The starting design was a nanobody modelled against a YdhG-like domain-containing protein, sitting across a patch of helix and loop. Structures and outcomes here are all computed predictions, with no binding measurements behind them.

Target: MATEPGDADVEAYVAAVEHPVRRRDAQRLLDLMGRISDERPRMWGSSIVGFGQYHYRYPSGREGDGPTASFSPRKAAITVYLPDGVGPHADELARLGAHTTGKGCLYLKDLDAVDLRVLEGIVRSSYETVTDGVFGSRAEG

Starting design: QVQLQESGGGLVQPGGSLRLSCAASGSRVIIYTWGWYRQPPGKQREWVATISRRGRITYADSVKGRFAISRDNAKNTVYLQMNDLKPEDTAVYYCNAFFRGKFSWGQGTQVTVSS

Folding the sequences together gives this model.
């Protein structure tokens, strides 16, 4: 993941997503994360759309920056990053609907197959936790 | 649907100042984020400054300390004060409203910094 945001055109990037379900869902996540963060979206690297910025420091002393809330429309699924990990959201994930997870990542093939109120709650909770300056590992995407 | 009209561009010498205005109309201002962007000749449009719904301000590194964004909610207008202008600031300047995942753009106003 890139350690700083770029200024590439997010609107153009989302419009160019080839998979129609990914493109529709990217638009929905732009709205959702924009409302949660009160931030403009920015590109992090070539494929991550991020809102806000936080500094992390691992116990090893390694540090960097990442987007506080972010997503990436990928070929197989849209990835939603959870820098506070998936564990804190276990109860909500059980009620979310169709999904899979990875380390600090939520994978969604179709937002019509999930409860968007539950998803918004997960993302808002993660955003607030990360904004409050929680130290820890971040999700690798 | 919000409509945006930029004004205040023009020709200015290096070191000079301009103030851009972005008047919004057509609806009540329910805008998450206001921004200024610019497109230099032959280059892609780039971000300049943002003021969030709650008033948090950020700037591109290239303009920090020289430009100031502000917002007047009563006049439904966003401003960009540009000081110590340099030839590399030459561009068409656009204001932008990001609302509900959608971007609204003005028509742009030309700023030319040349001796």
């Amino acid at each position: 993941m890139a350690t700083e945001p770029g200024d590439a055109d997010v609107e153009a990037y989302v419009a160019a997503v080839e998979h129609p379900v990914r493109r529709r869902d990217a638009q929905r996540l732009l709205d959702l994360m924009g409302r949660i963060s009160d931030e403009r979206p920015r590109m992090w690297g070539s494929s991550i759309v991020g809102f806000g910025q936080y500094h992390y420091r691992y116990p090893s002393g390694r540090e960097g920056d990442g987007p506080t809330a972010s997503f990436s429309p990928r070929k197989a699924a849209i990835t939603v990053y959870l820098p506070d990990g998936v564990g804190p959201h276990a109860d909500e994930l059980a009620r979310l609907g169709a999904h899979t997870t990875g380390k600090g990542c939520l994978y969604l093939k179709d937002l019509d197959a999930v409860d968007l109120r539950v998803l918004e709650g997960i993302v808002r909770s993660s955003y607030e936790t990360v904004t409050d300056g929680v130290f820890g590992s971040r999700a690798e995407g | 649907q919000v409509q945006l009209q930029e004004s205040g561009g023009g020709l200015v010498q290096p070191g000079g100042s301009l103030r851009l205005s972005c008047a919004a109309s057509g609806s009540r201002v329910i805008i998450y984020t206001w921004g200024w962007y610019r497109q230099p000749p032959g280059k892609q449009r780039e971000w300049v400054a943002t003021i969030s719904r709650r008033g948090r301000i950020t700037y591109a590194d290239s303009v920090k300390g020289r430009f100031a964004i502000s917002r007047d909610n009563a006049k439904n207008t966003v401003y960009l004060q540009m000081n110590d202008l340099k030839p590399e600031d030459t561009a068409v300047y656009y204001c932008n409203a990001f609302f509900r995942g959608k971007f609204s753009w003005g028509q742009g106003t030309q700023v030319t910094v040349s001796s």

Numbering runs sequentially along each chain, not by an antibody scheme. The binder's CDR2 gathered around an acidic target loop, with Ser52, Arg53 and Arg54 at Asp38 and Arg56 paired with Glu39. In CDR3, Phe98 and Phe103 covered a largely nonpolar surface around target Pro41, while Arg100 and Gly101 reached the helix bearing Gln27 and Asp31. From the framework, Trp47 lay against target Arg40 and Trp105 hydrogen-bonded to Glu11. Every mutation below is in the binder.

The first variant was Ser52Arg + Phe103Tyr. Ser52 had hydrogen-bonded to target Asp38, and Phe103 had rested on Val10, Glu11 and Pro41. Predicted binding was far worse than for the starting design, and no reliable pose emerged. A long arginine may have crowded Asp38, or the added hydroxyl may have suited the nonpolar surface poorly.

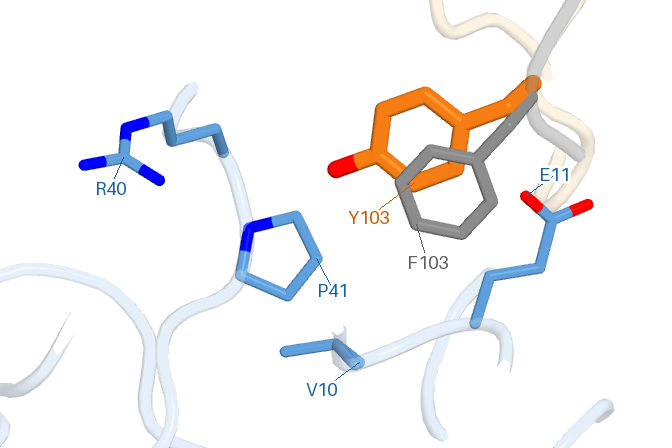
Phe103Tyr laid onto the starting pose near Val10, Glu11, Arg40 and Pro41, with the old side chain gray, the new one orange and target residues blue. Throughout, dashed lines are the polar contacts of just the one model drawn; the text goes by what most predictions agree on, which may be fewer bonds.

Arg53Asn + Gly101Phe changed an arginine that held target Asp38 by a salt bridge and a backbone hydrogen bond, and a glycine whose backbone bonded to Gln27. This variant was also predicted to bind far worse, with its placement uncertain. Losing the charge and forcing a ring in beside the helix were both plausible causes.

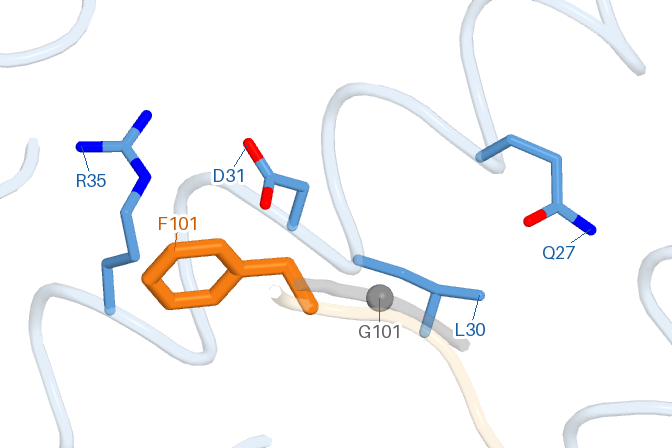
Gly101Phe near target Gln27, Leu30, Asp31 and Arg35.

Arg54Lys altered the neighbouring arginine, which also lay against target Asp38, with a salt bridge and a backbone hydrogen bond. Predicted binding stayed about the same, and the starting design was kept. Lysine retained only the backbone bond, suggesting that this salt bridge contributed little.

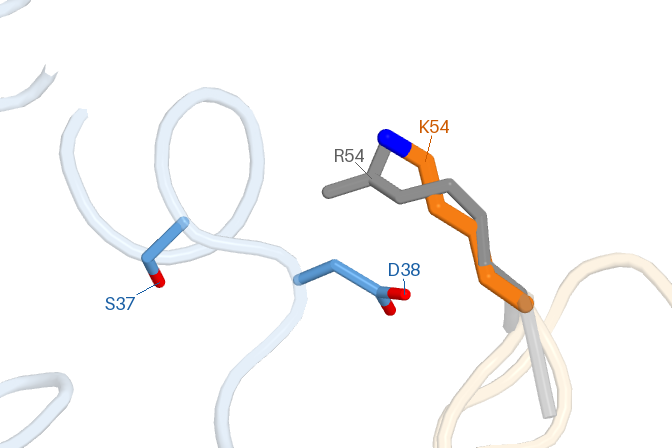
Arg54Lys beside target Ser37 and Asp38.

Arg100Gly removed a side chain that formed a salt bridge with target Asp31 but also lay close to the positive Arg35. The variant was predicted to bind better and became the best design so far. Glycine only grazed Asp31. Relief from the repulsion, or extra freedom in the loop, may have outweighed the lost ion pair.

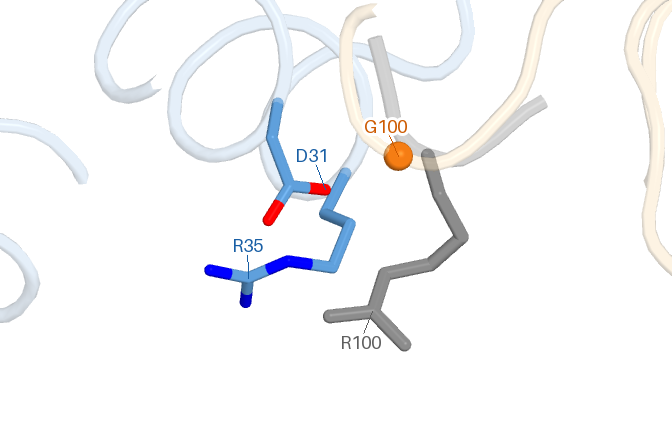
Arg100Gly with target Asp31 and Arg35.

Ser52Thr + Arg53Gln + Phe98Arg came next. Ser52 and Arg53 had bonded to target Asp38, Arg53 now also reached the backbone of Arg35, and Phe98 had sat against Leu30, Pro41 and Phe51. The prediction was for far worse binding, without a dependable pose. Taking a charge away from the acidic loop and placing one on a hydrophobic patch could each have been costly.

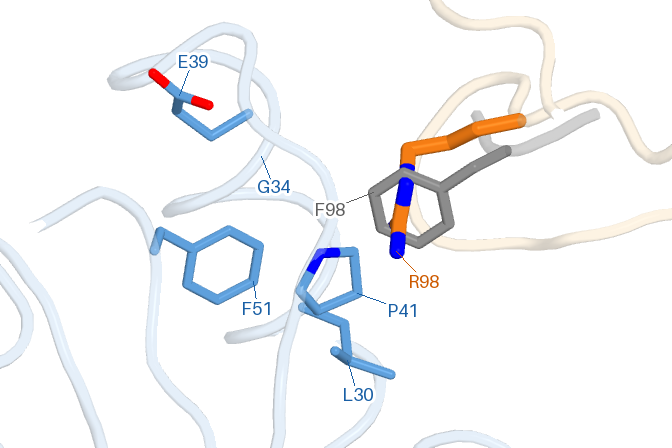
Phe98Arg laid onto the earlier pose among target Leu30, Gly34, Glu39, Pro41 and Phe51.

In Arg28Ser + Thr33Ile + Phe99Gly, only Thr33 had touched the target with any consistency, and it merely brushed Asp38. Predicted binding improved, and all three mutations were carried forward in the best design so far. Ile33 nestled against target Asp38, Glu39 and Arg40, and its backbone bonded to Arg40. That arginine left the binder's Trp47 and gained hydrogen bonds with Tyr37 and Asn96. Ser28 and Gly99 made no lasting contact, so a closer fit from isoleucine was a likely explanation, though it was not tested alone.

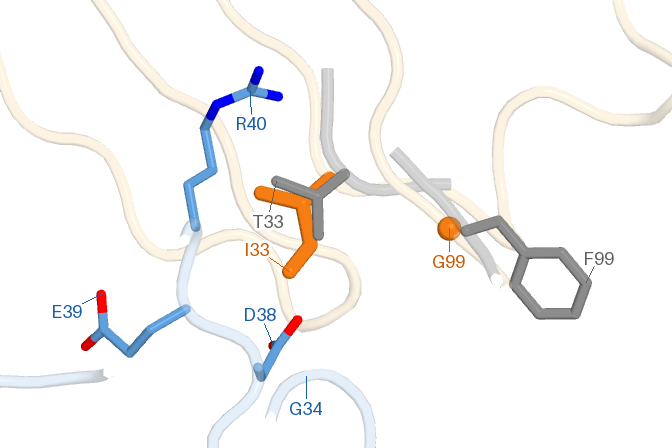
Thr33Ile and Phe99Gly with target Gly34, Asp38, Glu39 and Arg40.

Ile33Thr + Gly100Arg restored two original residues, replacing the isoleucine on the target's Asp38–Arg40 stretch and the glycine skimming Asp31. The model predicted worse binding than for the best design so far. Thr33 hydrogen-bonded to Asp38 but gave up the broader contact, Arg100 did not regain its salt bridge, and target Arg40 returned to Trp47. Either reversal could have been responsible.

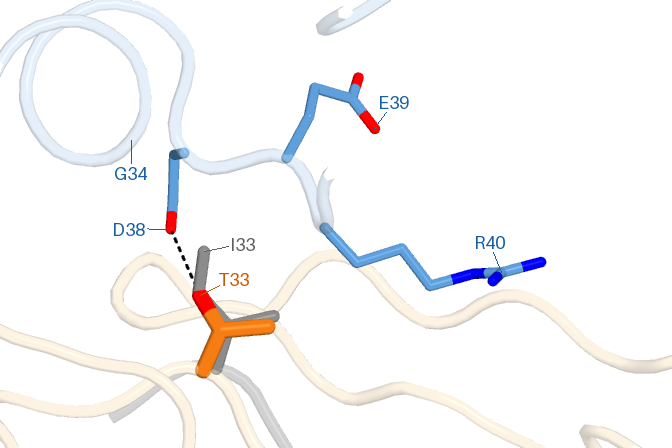
Ile33Thr beside target Gly34, Asp38, Glu39 and Arg40.

Arg53Tyr + Arg54Asn replaced both arginines paired with target Asp38; Arg53 had also been bonding to the backbone of Gly34 and Arg35. This variant was predicted to bind worse. Both positions kept their backbone bonds to Asp38, and Asn54 added a further hydrogen bond, but the salt bridges and the bonds to Gly34 and Arg35 were gone. Ile33 also lost some of its hold. Neutral side chains seemed a poor substitute when both charges went at once.

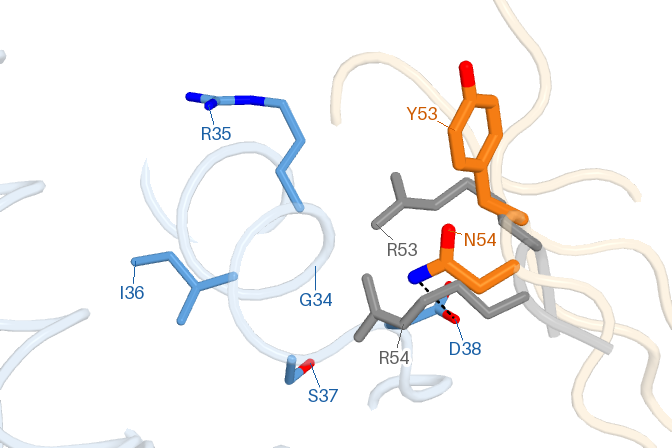
Arg53Tyr and Arg54Asn along target Gly34 to Asp38.

Gly35Tyr put a large ring where the binder's glycine had made only glancing contact with target Arg40. Predicted binding became far worse. Tyr35 pressed against Arg40, which lost its contacts with Ile33 and its hydrogen bond to Tyr37. The ring probably took up space that the arginine needed.

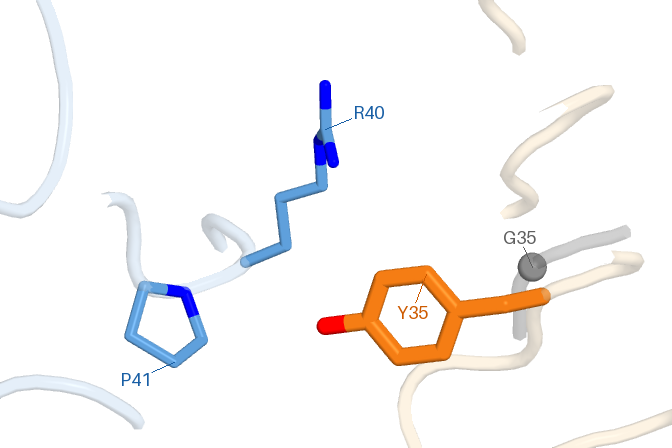
Gly35Tyr next to target Arg40 and Pro41.

Ser52Thr + Arg54Gln changed a hydrogen-bond partner and a salt-bridge partner of target Asp38. There was little difference in predicted binding, and neither mutation was kept. Thr52 preserved the hydrogen bond and leaned on Asp38, while Gln54 kept just the backbone bond. With Arg53 in place, the charge at 54 appeared dispensable.

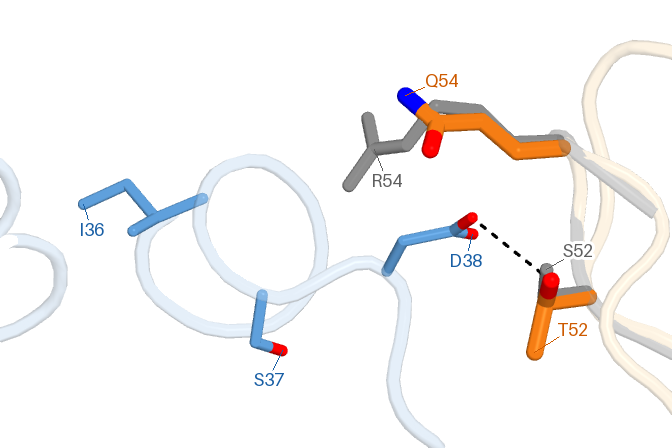
Ser52Thr and Arg54Gln near target Ile36, Ser37 and Asp38.

Arg54Lys + Arg56Lys + Gly101Ser involved arginines paired with target Asp38 and Glu39, respectively, and a glycine lightly touching Gln27, Leu30 and Asp31. The combination was predicted to bind worse. Lys54 lost its salt bridge, Lys56 kept its own, and Ser101 settled against Gln27. Since Arg54Lys alone had been neutral in the starting design, suspicion fell on the other two, but the contacts offered no clear explanation.

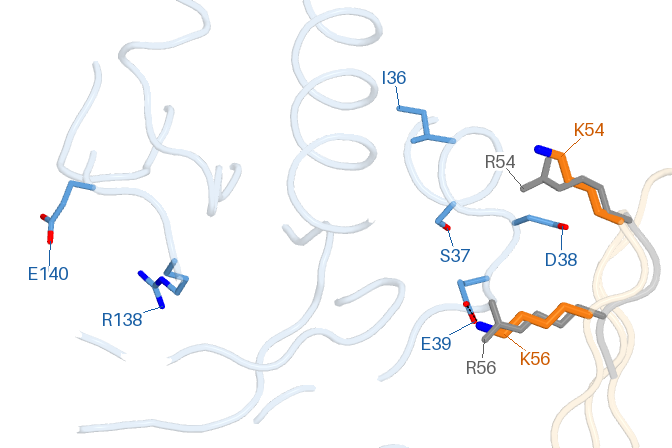
Arg54Lys and Arg56Lys with target Ile36 to Glu39, Arg138 and Glu140.

Arg53Phe + Phe98Leu replaced the arginine linking target Gly34, Arg35 and Asp38, together with the ring lying on Arg40, Pro41 and Phe51. Binding was predicted to be far worse, and the complex could not be modelled with confidence. Phenylalanine cannot make arginine's side-chain hydrogen bonds, and leucine may have covered the hydrophobic patch less fully.

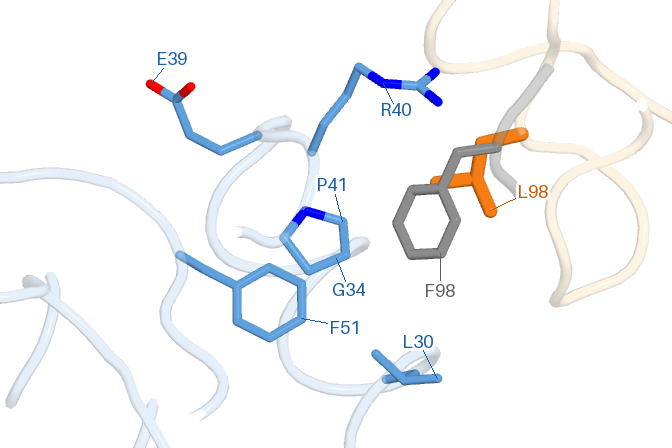
Phe98Leu laid onto the earlier pose among target Leu30, Gly34, Glu39, Arg40, Pro41 and Phe51.

Asn96Thr changed a residue hydrogen-bonded to target Arg40. The prediction hardly moved, so the best design so far stood. Thr96 made no persistent contact, and Arg40 also parted from the binder's Ile33 and Thr50, while Gly101 regained its backbone bond to Gln27. These particular contacts with Arg40 therefore looked expendable.

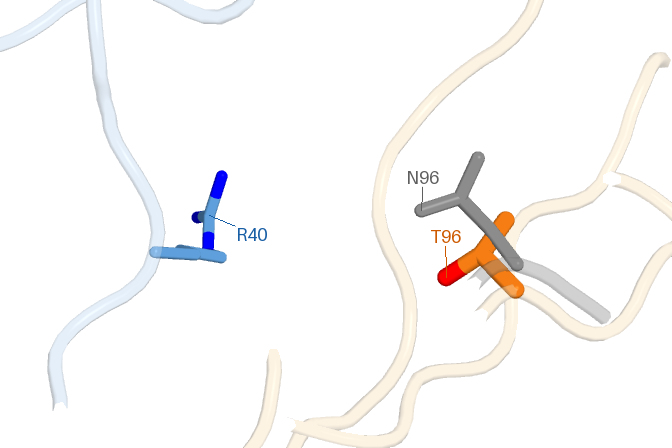
Asn96Thr beside target Arg40.

Gly35Thr + Arg53Tyr + Phe98Trp altered the glycine near target Arg40, the arginine at Gly34, Arg35 and Asp38, and the ring on Arg40, Pro41 and Phe51. Far worse binding was predicted. Thr35 still only skimmed Arg40, Tyr53 kept just its backbone bond to Asp38, and Trp98 spread over Leu30, Gly34, Pro41 and Phe51. The binder's Arg54 gained a bond to the backbone of Arg35 but came close to the like-charged target Arg124. Losing Arg53 was a likely contributor, perhaps compounded by the added bulk.

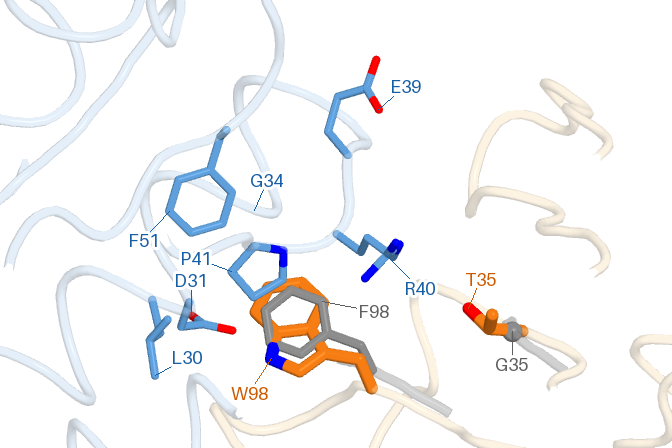
Phe98Trp and Gly35Thr with target Leu30, Asp31, Gly34, Glu39, Arg40, Pro41 and Phe51.

Ile33Thr + Thr50Glu changed two residues resting against target Arg40, with Ile33 also covering Asp38 and Glu39. This variant was predicted to bind far worse. Glu50 formed a salt bridge with Arg40 but sat near the negative Glu39. Thr33 again hydrogen-bonded to Asp38, and Arg40 moved from Tyr37 and Asn96 to Trp47. Repulsion from Glu39 may have added to the cost of losing isoleucine.

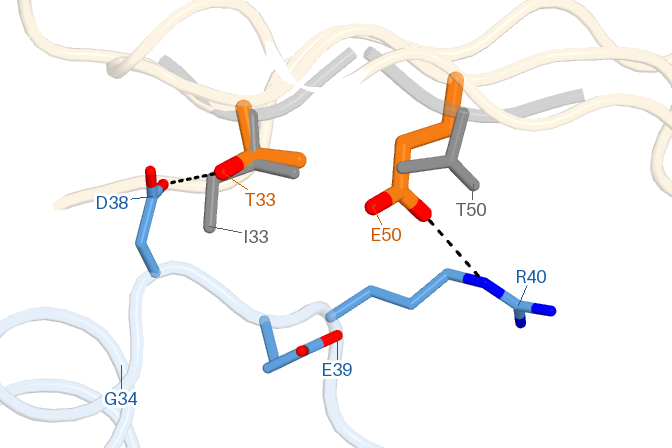
Ile33Thr and Thr50Glu near target Gly34, Asp38, Glu39 and Arg40.

Gly35Ser + Phe98Tyr added hydroxyl-bearing side chains at the glycine bordering target Arg40 and the phenylalanine on Arg40, Pro41 and Phe51. Predicted binding was essentially unchanged, and the pair was not adopted. Ser35 made only slight contact with Arg40, which shifted toward Trp47. Tyr98 stayed on Pro41 and bonded to the backbone of Leu30, possibly making up for its lost contact with Phe51.

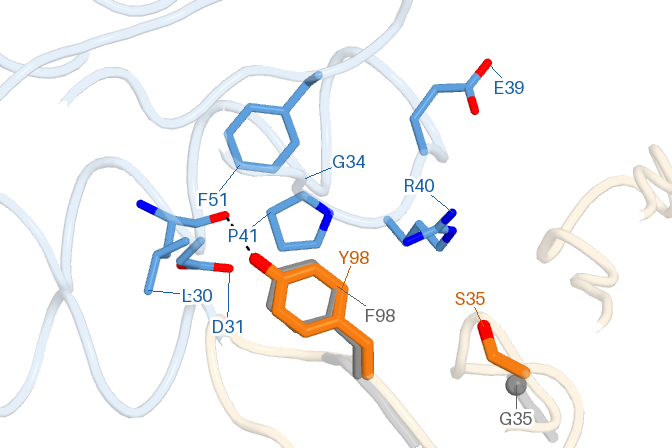
Phe98Tyr and Gly35Ser among target Leu30, Asp31, Gly34, Glu39, Arg40, Pro41 and Phe51.

Asn96Trp revisited the asparagine that hydrogen-bonded to target Arg40. Here the predicted binding was far worse. Trp96 lay against Arg40, which lost its hydrogen bonds to Ile33 and Tyr37, and the binder's Tyr32 picked up contacts with target Asp31, Gly34 and Arg35. Because threonine had given up the asparagine's bond harmlessly, the likelier problem was tryptophan's bulk shifting the fit.

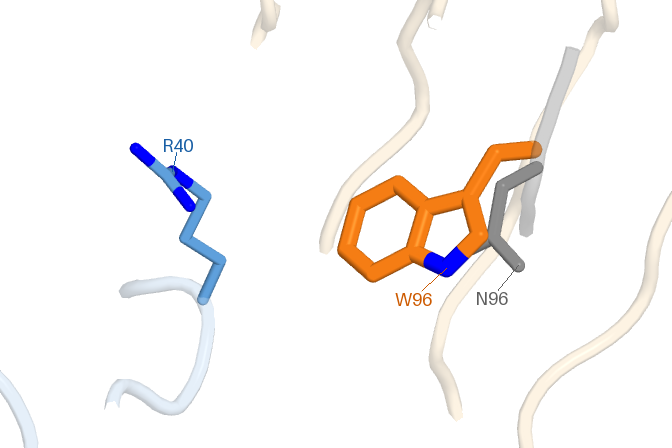
Asn96Trp beside target Arg40.

Trp34Leu + Ile57Leu changed a tryptophan that scarcely reached target Arg40 and an isoleucine with no regular target contact. The variant was predicted to bind better and became the best design so far. Neither leucine engaged the target steadily. Arg40 returned to Trp47, giving up its contacts with Ile33 and its bond to Tyr37. The contacts did not explain the gain, which may have come from a change in how the binder supported its loops.

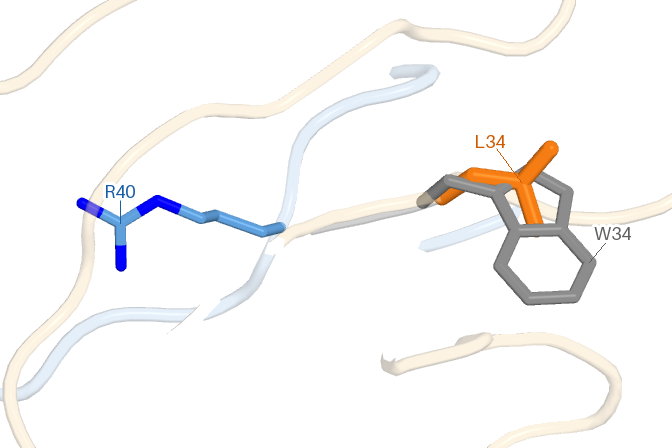
Trp34Leu near target Arg40.

That variant was the best overall, carrying Arg28Ser + Thr33Ile + Trp34Leu + Ile57Leu + Phe99Gly + Arg100Gly. It was predicted to bind far better than the starting design, with a confidently modelled interface.

Final design: QVQLQESGGGLVQPGGSLRLSCAASGSSVIIYILGWYRQPPGKQREWVATISRRGRLTYADSVKGRFAISRDNAKNTVYLQMNDLKPEDTAVYYCNAFGGGKFSWGQGTQVTVSS

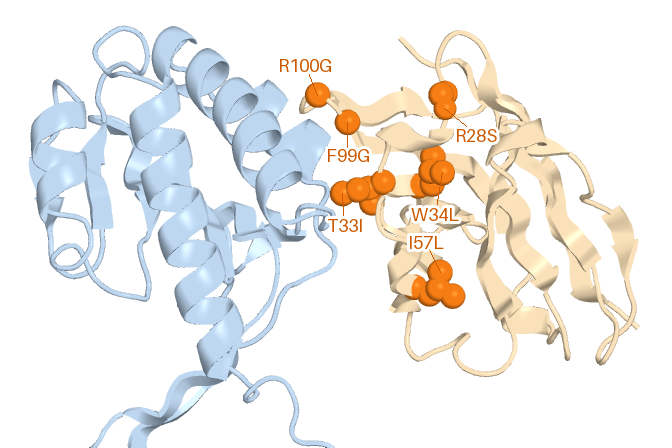
The whole final complex, with the target pale blue, the binder pale orange and side chains that differ from the start as orange spheres.

For this target, the predictions favored a binder that surrounds Asp38 with hydrogen-bond donors and positive charge. That meant a small hydroxyl side chain at 52, backbone bonds from 53 and 54, and arginine at 53, which also reached the backbone of target Gly34 and Arg35. Every variant that replaced Arg53 fared worse, although each carried other mutations too. Position 54 tolerated lysine or glutamine. Arg56 paired with target Glu39, and the better designs had a nonpolar isoleucine at 33 against Asp38 and Glu39.

The other half of the modelled interface was aromatic, with phenylalanine or tyrosine at 98 and phenylalanine at 103 around target Pro41, flanked by Trp105 bonding to Glu11 and the Gly101 backbone bonding to Gln27. Glycine was favored over arginine at 100, near target Arg35. Target Arg40 seemed to need room more than any particular partner, so the predictions favored small residues at binder positions 35 and 96. They argued against large rings at either position and, less cleanly, against an acidic residue at 50, where a salt bridge to Arg40 came with a like charge beside Glu39.